Student: How does a binder grip a site that mixes oily and aromatic side chains with charged ones and a strand whose backbone can take hydrogen bonds? The target is small ribosomal subunit protein uS8m from Saccharomycetales, and the starting design is a 68-residue minibinder.

The target sequence is: MSLVNLGNVCAHLQNCSRARVGLTAIPYTKLHLNFAYNLYKNGFLSSLQRGSTKGPDITPVEVTPDNISTRKLWLGLKYRENKPVISSCRLISKPSLKINLDPHDMRKLCSGNSVRLVKPLAPGELILVRCGNEIMDINDAIAKKLGGELLCRIR

The starting binder is: GPLIFFTVKDEPNEKIYLGMFFDERKGTYDINIIVVKNGEVRLYPYKTDIKEMDDAFKALVELLDMFD

Structure prediction before any mutation:
């Protein structure tokens, strides 16, 4: 259920990036907020804001009184050397087959090995893992010795 | 301006935002409440001098939960 929504977000971001969209919105949920924060932190997004359907709010110094809704996350997309920074965004776990790895198997993925039909981590790729109530980079999960569900991969 | 900010009140006469700011000189983050009323902008600190971005984000979400 929540993976279906995240899959739709991934498809949306990939489609927007291929279409050279600068700014797009996704529905606000705590899962989507944590997902977007990890993209932003890892350099895949230029901006992350919660704002209206009419667009993201500007900085407070430049804010106008016309902002209205708080139920969308506004994401700035990045482009470098005429290429989108997000070239693909895909689920790893699916509603029909969730993939949980311990830190040992995660290290195998990061070292160039496939695990349970999951292809190894590519250079510059981000794999996000759900560890309890937190979403983090697979490398952070390994460092914290946490196992978790592989959610998605972004490159 | 803030790196990340969330609208939490959006009325014609008063808007409230929560923002994560980064001080490049200190290398630290501040979480502020931003109130825009009658064209005036006021900043109220919630937590300051946070070293790690993840901790700043947790503080921002903690503050958001108080308004939601």
């Amino acid at each position: 259920m929540s993976l279906v929504n995240l899959g739709n977000v991934c498809a949306h971001l990939q489609n927007c990036s291929r279409a050279r969209v600068g700014l797009t919105a996704i529905p606000y949920t705590k899962l989507h907020l944590n997902f977007a924060y990890n993209l932003y932190k890892n350099g895949f997004l230029s901006s992350l804001q919660r704002g209206s359907t009419k667009g993201p709010d500007i900085t407070p110094v430049e804010v106008t009184p016309d902002n209205i809704s708080t139920r969308k996350l506004w994401l700035g997309l990045k482009y470098r050397e005429n290429k989108p920074v997000i070239s693909s965004c895909r689920l790893i776990s699916k509603p029909s087959l969730k993939i949980n790895l311990d830190p040992h198997d995660m290290r195998k993925l990061c070292s160039g090995n496939s695990v349970r039909l999951v292809k190894p981590l590519a250079p510059g790729e981000l794999i996000l893992v759900r560890c309890g109530n937190e979403i983090m980079d697979i490398n952070d999960a390994i460092a914290k010795k946490l196992g978790g569900e592989l959610l998605c991969r972004i490159r | 301006g803030p790196l990340i900010f969330f609208t939490v009140k959006d009325e014609p006469n008063e808007k409230i935002y929560l923002g994560m700011f980064f001080d490049e000189r200190k290398g630290t983050y501040d979480i502020n409440i931003i109130v825009v009323k009658n064209g005036e902008v006021r900043l109220y600190p919630y937590k300051t001098d946070i070293k790690e971005m993840d901790d700043a984000f947790k503080a921002l979400v903690e503050l958001l939960d108080m308004f939601d």

Tutor: It has to match all three kinds of chemistry. The structures and binding effects here are computed predictions, with no laboratory measurements behind them.

The binder's first strand pairs with the backbone of target R50 through F5 and T7. Binder I4 and F6 on that strand, with M53 and F57 on the helix, cover target L33, Y37, Y40 and L48. Binder D54, K58, D65 and D68 form salt bridges to target K41, E134, K30 and R50, respectively. Each candidate is built on the baseline, the best design so far, and compared with it.

Student: Would I4F/I34V make this binder worse or better at binding?

Tutor: Worse, by prediction, so the baseline stays. Binder I4 lies against target Y37, Y40 and L48, whereas F4 keeps only Y40, and both backbone-to-backbone bonds to target R50 disappear. Binder position 34, in the third strand, has no steady target contact either way. The two swaps arrive together, so neither can be blamed alone.

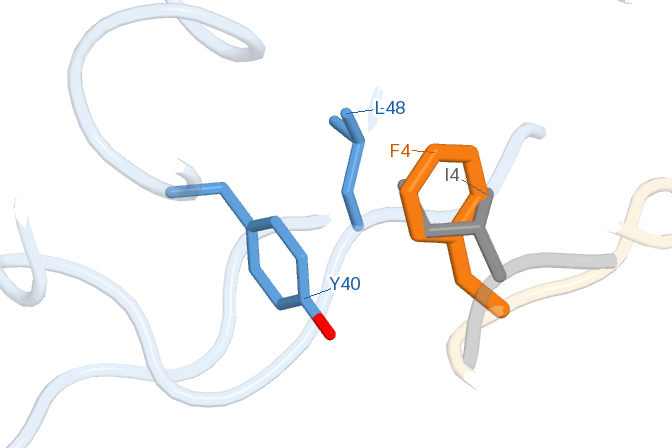
I4F beside target Y40 and L48, with the old side chain gray, the new one orange and target residues blue. In every panel, a dashed line is a polar contact in that particular model; only those that persist from model to model count as bonds in the text.

Student: What does F5R/K9L/M66R do to affinity?

Tutor: It raises predicted affinity, and this candidate becomes the baseline. Binder F5 rests against target Q49 and T59; R5 instead hydrogen-bonds to Q49 and keeps the backbone pairing as the binder shifts position. Arginine may suit these polar surroundings better. The swaps at binder 9 and 66 make no lasting target contact, but could still contribute.

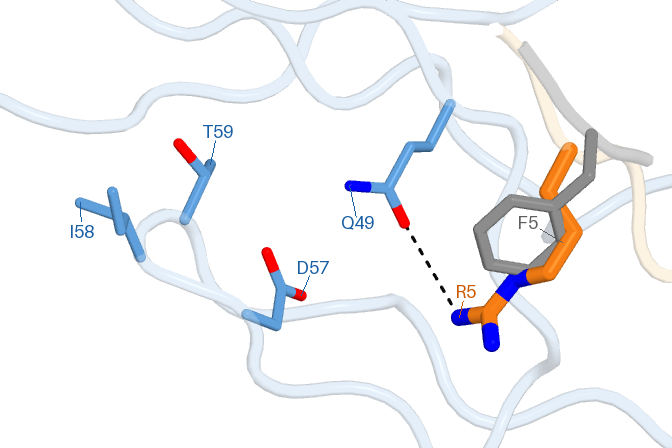
F5R with target Q49, D57, I58 and T59.

Student: Does V61Y/L64I, in the helix, impair binding?

Tutor: Yes, binding is predicted to suffer, and both swaps are dropped. Binder V61 only grazes target L33, while Y61 packs against K30 and L33. Binder position 64 stays in marginal contact. The added packing doesn't explain the loss, but it shows that more contact need not mean a better design.

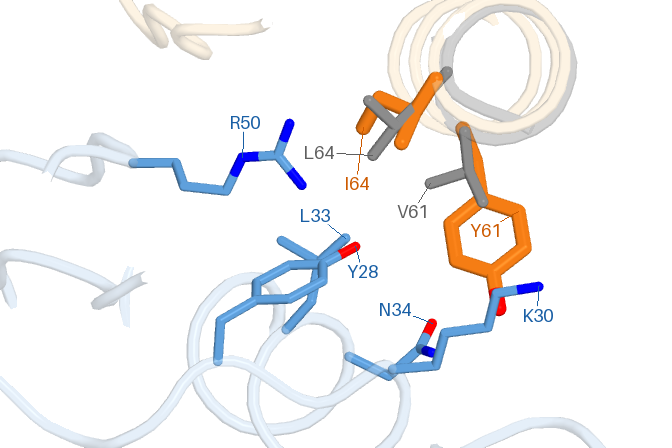
V61Y/L64I with target Y28, K30, L33, N34 and R50.

Student: Relative to the baseline, is V8Y/D54L/F57I a tighter or a looser binder?

Tutor: Far looser in the prediction, with no reliable bound structure. In the baseline, binder D54 hydrogen-bonds to target Y37 and pairs with K41, which a leucine side chain cannot do. Binder F57 covers target L33 and Y37, and binder V8 just brushes target R50. Losing the carboxylate and the ring plausibly hurts, though their shares are unknown.

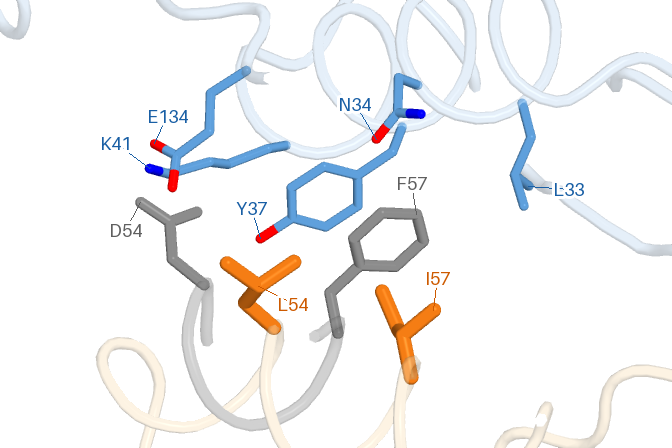
D54L/F57I laid onto the baseline pose, with target L33, N34, Y37, K41 and E134.

Student: Does M20E weaken or strengthen the association?

Tutor: It greatly weakens the modelled association and is discarded. Neither residue at binder position 20, in the second strand, steadily touches the target, yet the binder moves. A charge replacing an oily side chain may disturb the binder's own fold; the interface contacts offer no explanation.

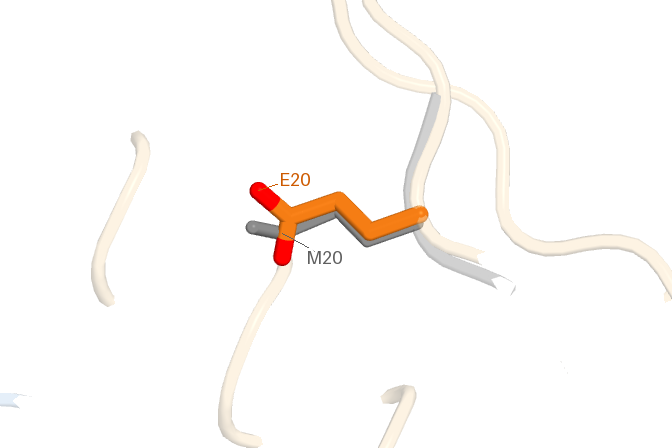
M20E, with no target residue close enough to draw.

Student: I'm thinking about R5N/F6K/L64D. Is it worth it?

Tutor: Probably not; binding is predicted to fall steeply, and the binder cannot be placed with confidence. Baseline F6 lies against target L33 and R50, so lysine would bring a positive charge beside an oily residue and an arginine. The other swaps shorten the side chain that bonds to target Q49 and put a charge at the helix's lightly engaged position 64. Any of these could matter.

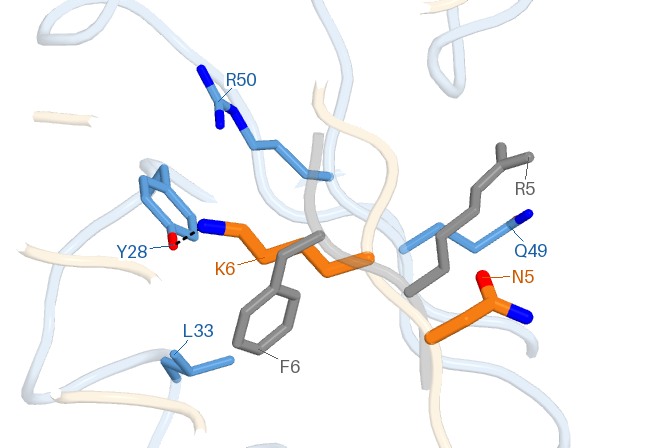
R5N/F6K with target Y28, L33, Q49 and R50.

Student: Would V8A/K58L/L64F make binding worse or better?

Tutor: Much worse, as computed, leaving no trustworthy complex. Leucine cannot keep the salt bridge from binder K58 to target E134. Binder V8 and L64 only skim the target, but shrinking one and enlarging the other might also upset the fit.

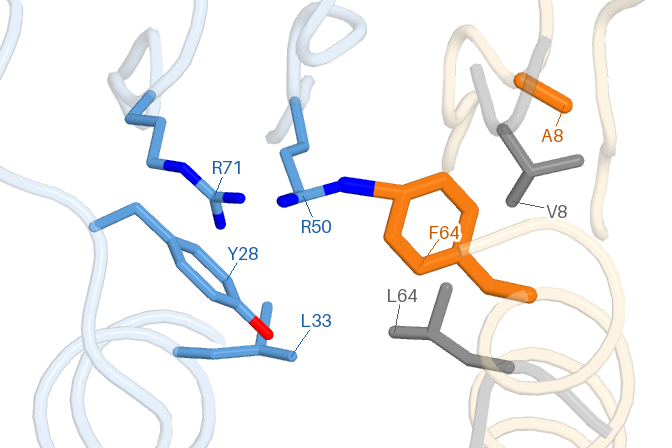
V8A/L64F with target Y28, L33, R50 and R71.

Student: What happens to affinity with F6L/V8N/D54S?

Tutor: Predicted affinity drops sharply, and the binder's placement is uncertain. Serine lacks the charge that pairs binder D54 with target K41, and leucine offers target L33 and R50 less surface than binder F6 does. Binder position 8 turns polar too, so the cause remains unresolved.

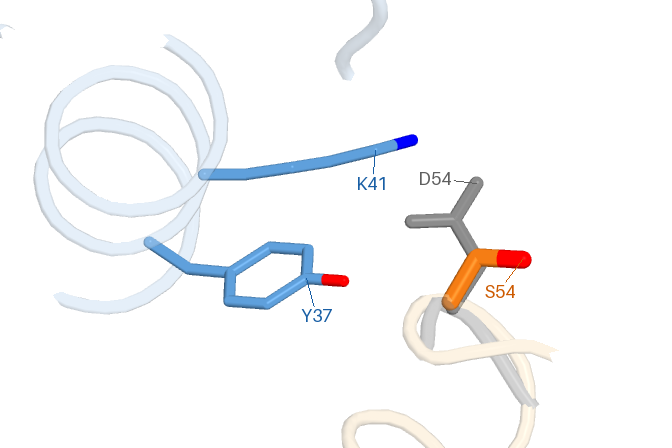
D54S laid onto the baseline pose, with target Y37 and K41.

Student: Does I4A/D68E impair binding?

Tutor: Yes, severely in the model, which gives no dependable arrangement. Alanine removes most of the binder side chain that meets target Y40 and L48. Glutamate keeps the charge of the binder's terminal D68, but its extra length could alter the salt bridge to target R50.

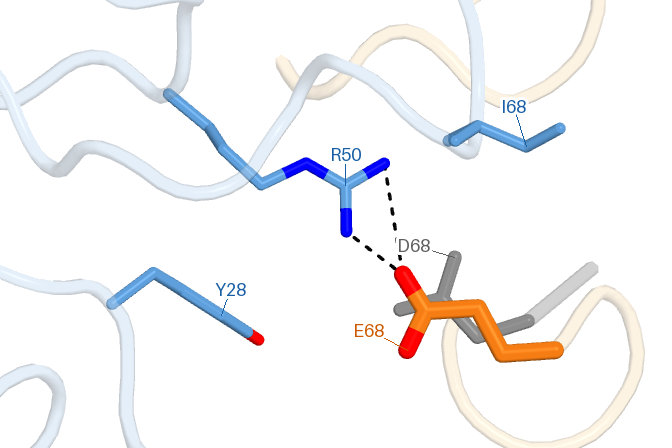
D68E with target Y28, R50 and I68.

Student: Is I4Y/R5H/K58H tighter or looser than the baseline?

Tutor: It is expected to be far looser, and its contacts are too uncertain to read. Histidine is shorter than arginine or lysine and mostly neutral, so it may lose the links from binder R5 and K58 to target Q49 and E134. Tyrosine's own effect beside target Y40 and L48 is unknown.

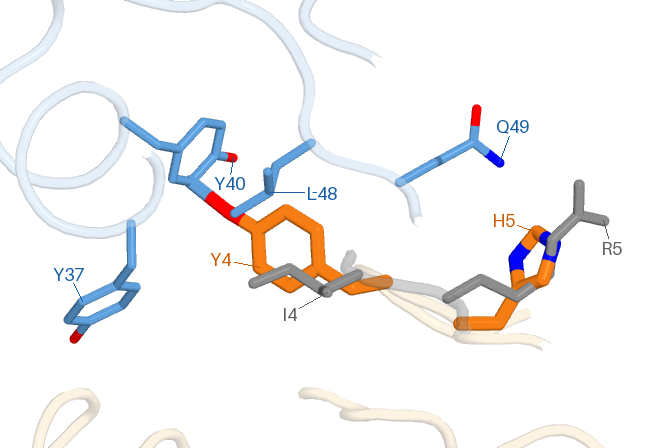
I4Y/R5H with target Y37, Y40, L48 and Q49.

Student: Does I4F alone weaken or strengthen the association?

Tutor: It strengthens the predicted association and joins the baseline. Here binder I4 reaches target Y40 and L48, while F4 also reaches Y37, suggesting that the ring fills this aromatic patch better. Binder F6 gains contact with target Q49. Binder M53 loses a backbone hydrogen bond to target Y37, but binder D54 no longer sits near the like charge of target D140.

The same swap appears in the unsuccessful I4F/I34V. The difference could lie in I34V or in the F5R/K9L/M66R background now present.

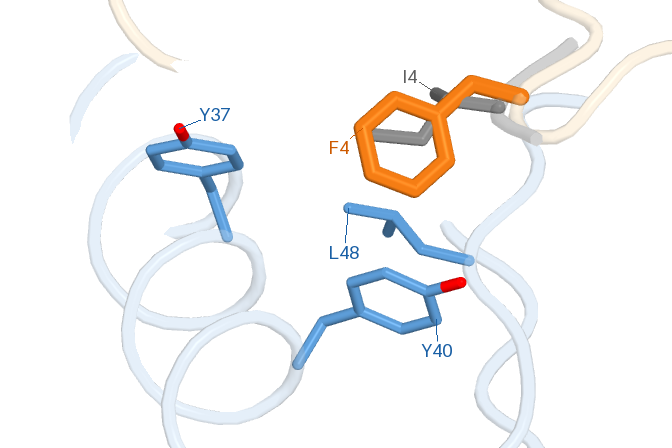
I4F with target Y37, Y40 and L48.

Student: Is Y17D/M53L/L64F worth making?

Tutor: Probably not; computed binding falls a long way, with no credible pose. Baseline M53 nestles against target Y37 and Y40, and binder L64 now meets target Y28. A branched leucine and a bulkier ring may fit these spots poorly. Binder Y17 has no steady target contact to lose, though aspartate might unsettle its strand.

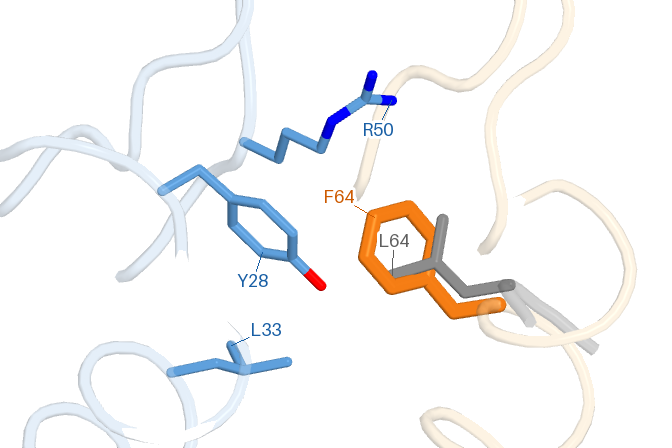
L64F with target Y28, L33 and R50.

Student: Would Y17R/L64F/D68N leave the binder worse or better?

Tutor: Far worse, by prediction, and again no bound structure is reliable. Binder D68 bridges to both target R50 and R71 in this baseline, and neutral asparagine gives up that charge attraction. L64F recurs in poor candidates, but always alongside other swaps, so it is only a suspect.

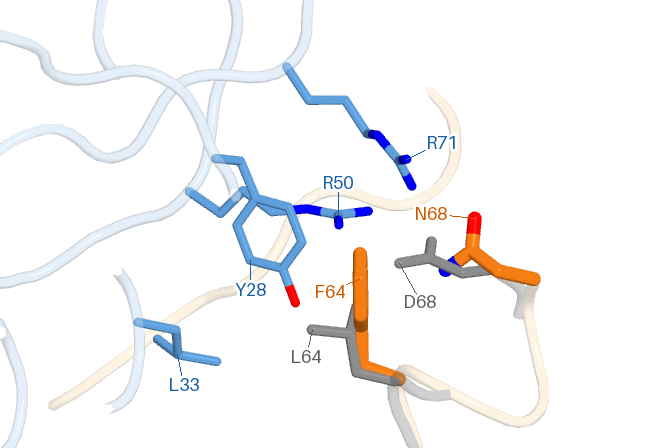
L64F/D68N laid onto the baseline pose, with target Y28, L33, R50 and R71.

Student: What does R5E/D10E/F57I do to affinity?

Tutor: It greatly reduces predicted affinity and leaves the placement unresolved. Binder R5 now forms a salt bridge with target D57, so glutamate would turn attraction into repulsion. Binder F57 also loses the ring that covers target L33 and Y37, while binder D10 has no regular partner on the target.

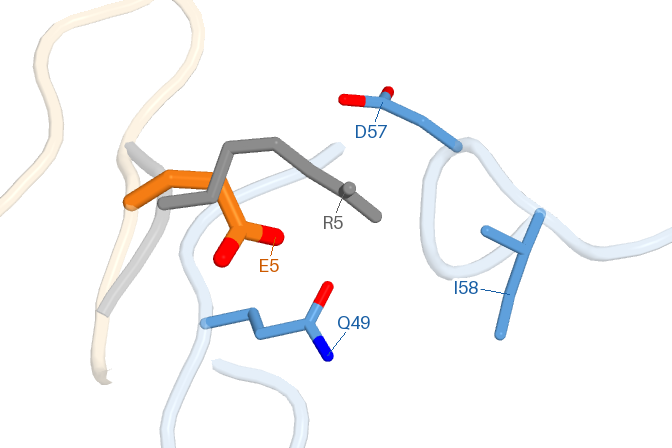
R5E laid onto the baseline pose, with target Q49, D57 and I58.

Student: Does F6W/Y17H impair binding?

Tutor: Yes, modelled binding is badly impaired. Binder W6 still meets target L33 and R50 and adds a hydrogen bond to the L48 backbone, but loses Q49. Binder R5 and T7 also lose their backbone pairing with target R50, perhaps because the larger ring pries the strands apart. Binder position 17 has no steady target contact before or after, though an indirect effect is possible.

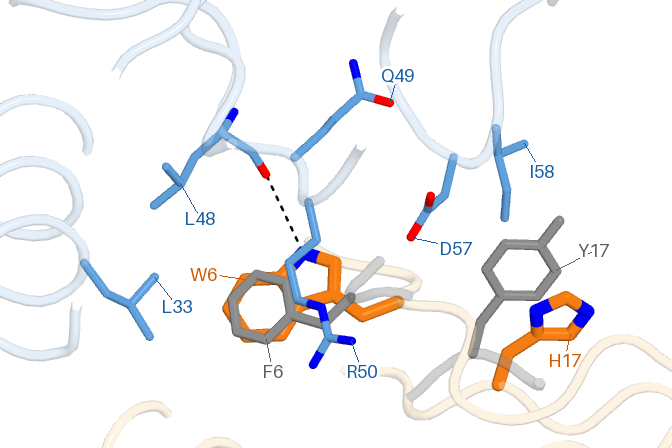
F6W/Y17H with target L33, L48, Q49, R50, D57 and I58.

Student: Against the baseline, is F4M/R5W/M53W tighter or looser?

Tutor: Much looser, as predicted, without a convincing complex. Binder F4 and M53 share target Y37 and Y40, so removing one ring and adding a larger one nearby may spoil their joint fit. Tryptophan at binder position 5 also cannot form the salt bridge to target D57.

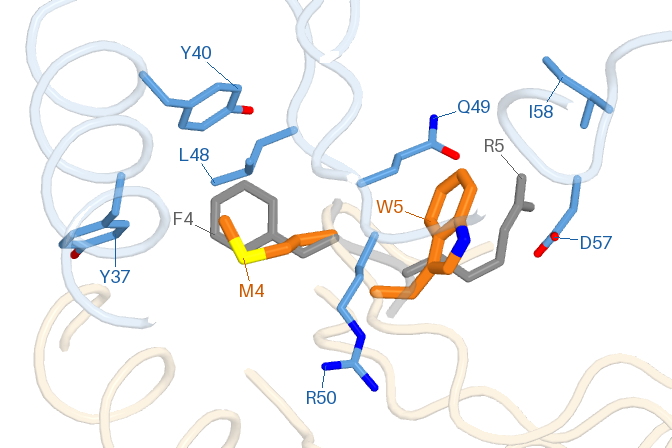
F4M/R5W laid onto the baseline pose, with target Y37, Y40, L48, Q49 and D57 among the residues drawn.

Student: Does R25E/L43K weaken or strengthen the association?

Tutor: It strengthens the computed association, and both swaps carry forward. Binder position 25 lies in a loop and 43 in the fourth strand, and neither steadily contacts the target before or after. The contacts don't account for this gain.

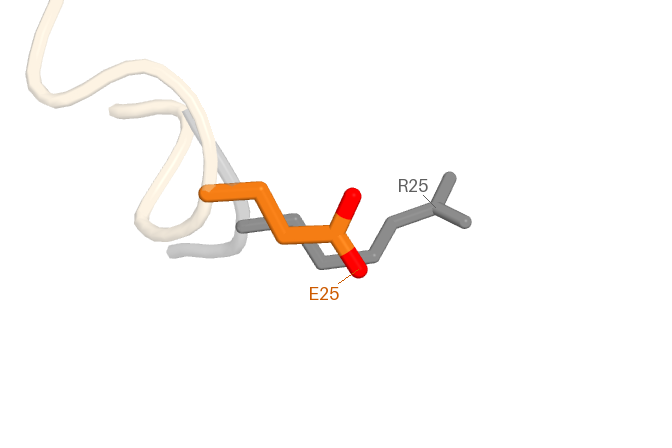
R25E, with no target residue near enough to show.

Student: How about D65Y? Is that worth it?

Tutor: Probably not; a large loss of binding is predicted. Binder D65, on the helix, forms a salt bridge with target K30, whereas Y65 finds no lasting partner. The binder shifts, and its R5 and T7 lose their backbone bonds to target R50. This single swap suggests that the charge pair helps hold the whole interface in position.

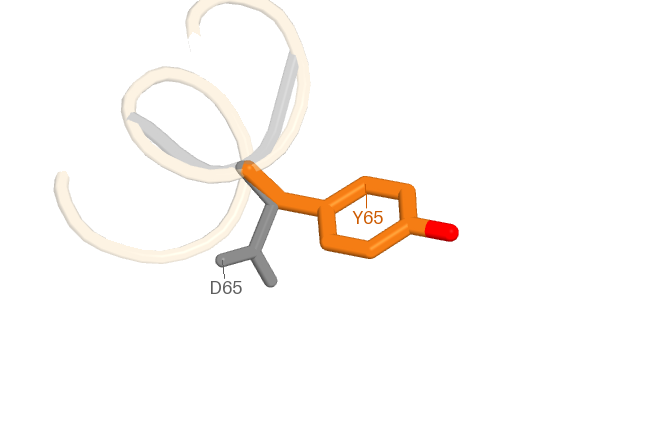
D65Y, with the old binder laid onto the new pose and no target residue close enough to draw.

Student: Would F6M/F22K/I50V make binding worse or better?

Tutor: Better, by prediction, making this the baseline. Binder M6 meets target L33, Q49 and R50 just as F6 does, so a ring is apparently unnecessary there. Binder positions 22, in the second strand, and 50, in a loop, remain without steady target contacts. Flexible methionine may fit more comfortably, but the unchanged partners don't reveal which swap helps.

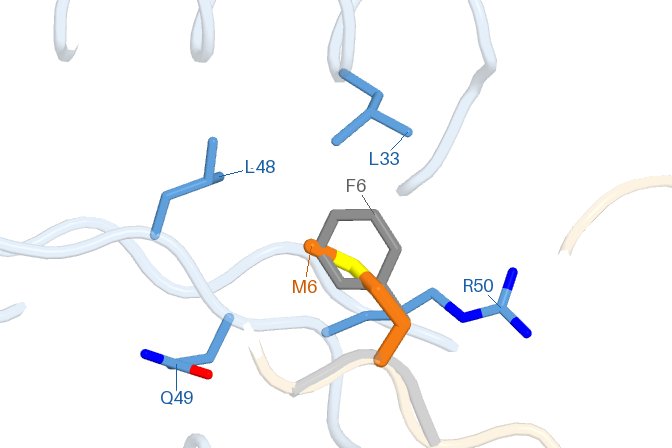
F6M with target L33, L48, Q49 and R50.

Student: Which design is best overall?

Tutor: This last baseline, carrying I4F/F5R/F6M/K9L/F22K/R25E/L43K/I50V/M66R. It is predicted to bind far better than the start, and its interface is modelled with confidence.

Its sequence is: GPLFRMTVLDEPNEKIYLGMFKDEEKGTYDINIIVVKNGEVRKYPYKTDVKEMDDAFKALVELLDRFD

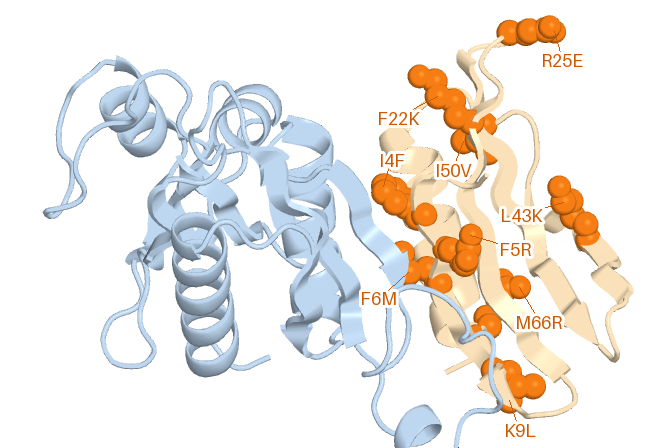
The whole final complex, with the target pale blue, the binder pale orange and side chains that differ from the start as orange spheres.

Student: So what does this target want from a binder?

Tutor: The predictions favor a strand paired with the backbone of target R50 through binder positions 5 and 7, next to well-fitted hydrophobic side chains. Phenylalanine at binder 4 covers target Y37, Y40 and L48, and is the only gain traced to a single swap. Methionine or phenylalanine suits binder 6. On the helix, M53 and F57 cover target L33, Y37 and Y40, while V61 and L64 meet target K30 and Y28.

They also favor matched charges: binder R5 and K58 facing target D57 and E134, binder D54 and D65 facing target K41 and K30, and binder D68 facing target R50 and R71. The evidence is most direct for binder D65, since the others change only alongside further swaps.

The predictions argue against removing or reversing those charges, shrinking binder position 4, or adding bulk at 6, 53, 61 or 64, though most of these warnings rest on combined swaps. Positions without target contacts matter too, as M20E shows. Above all, they disfavor gaining a side-chain contact at the cost of the backbone pairing.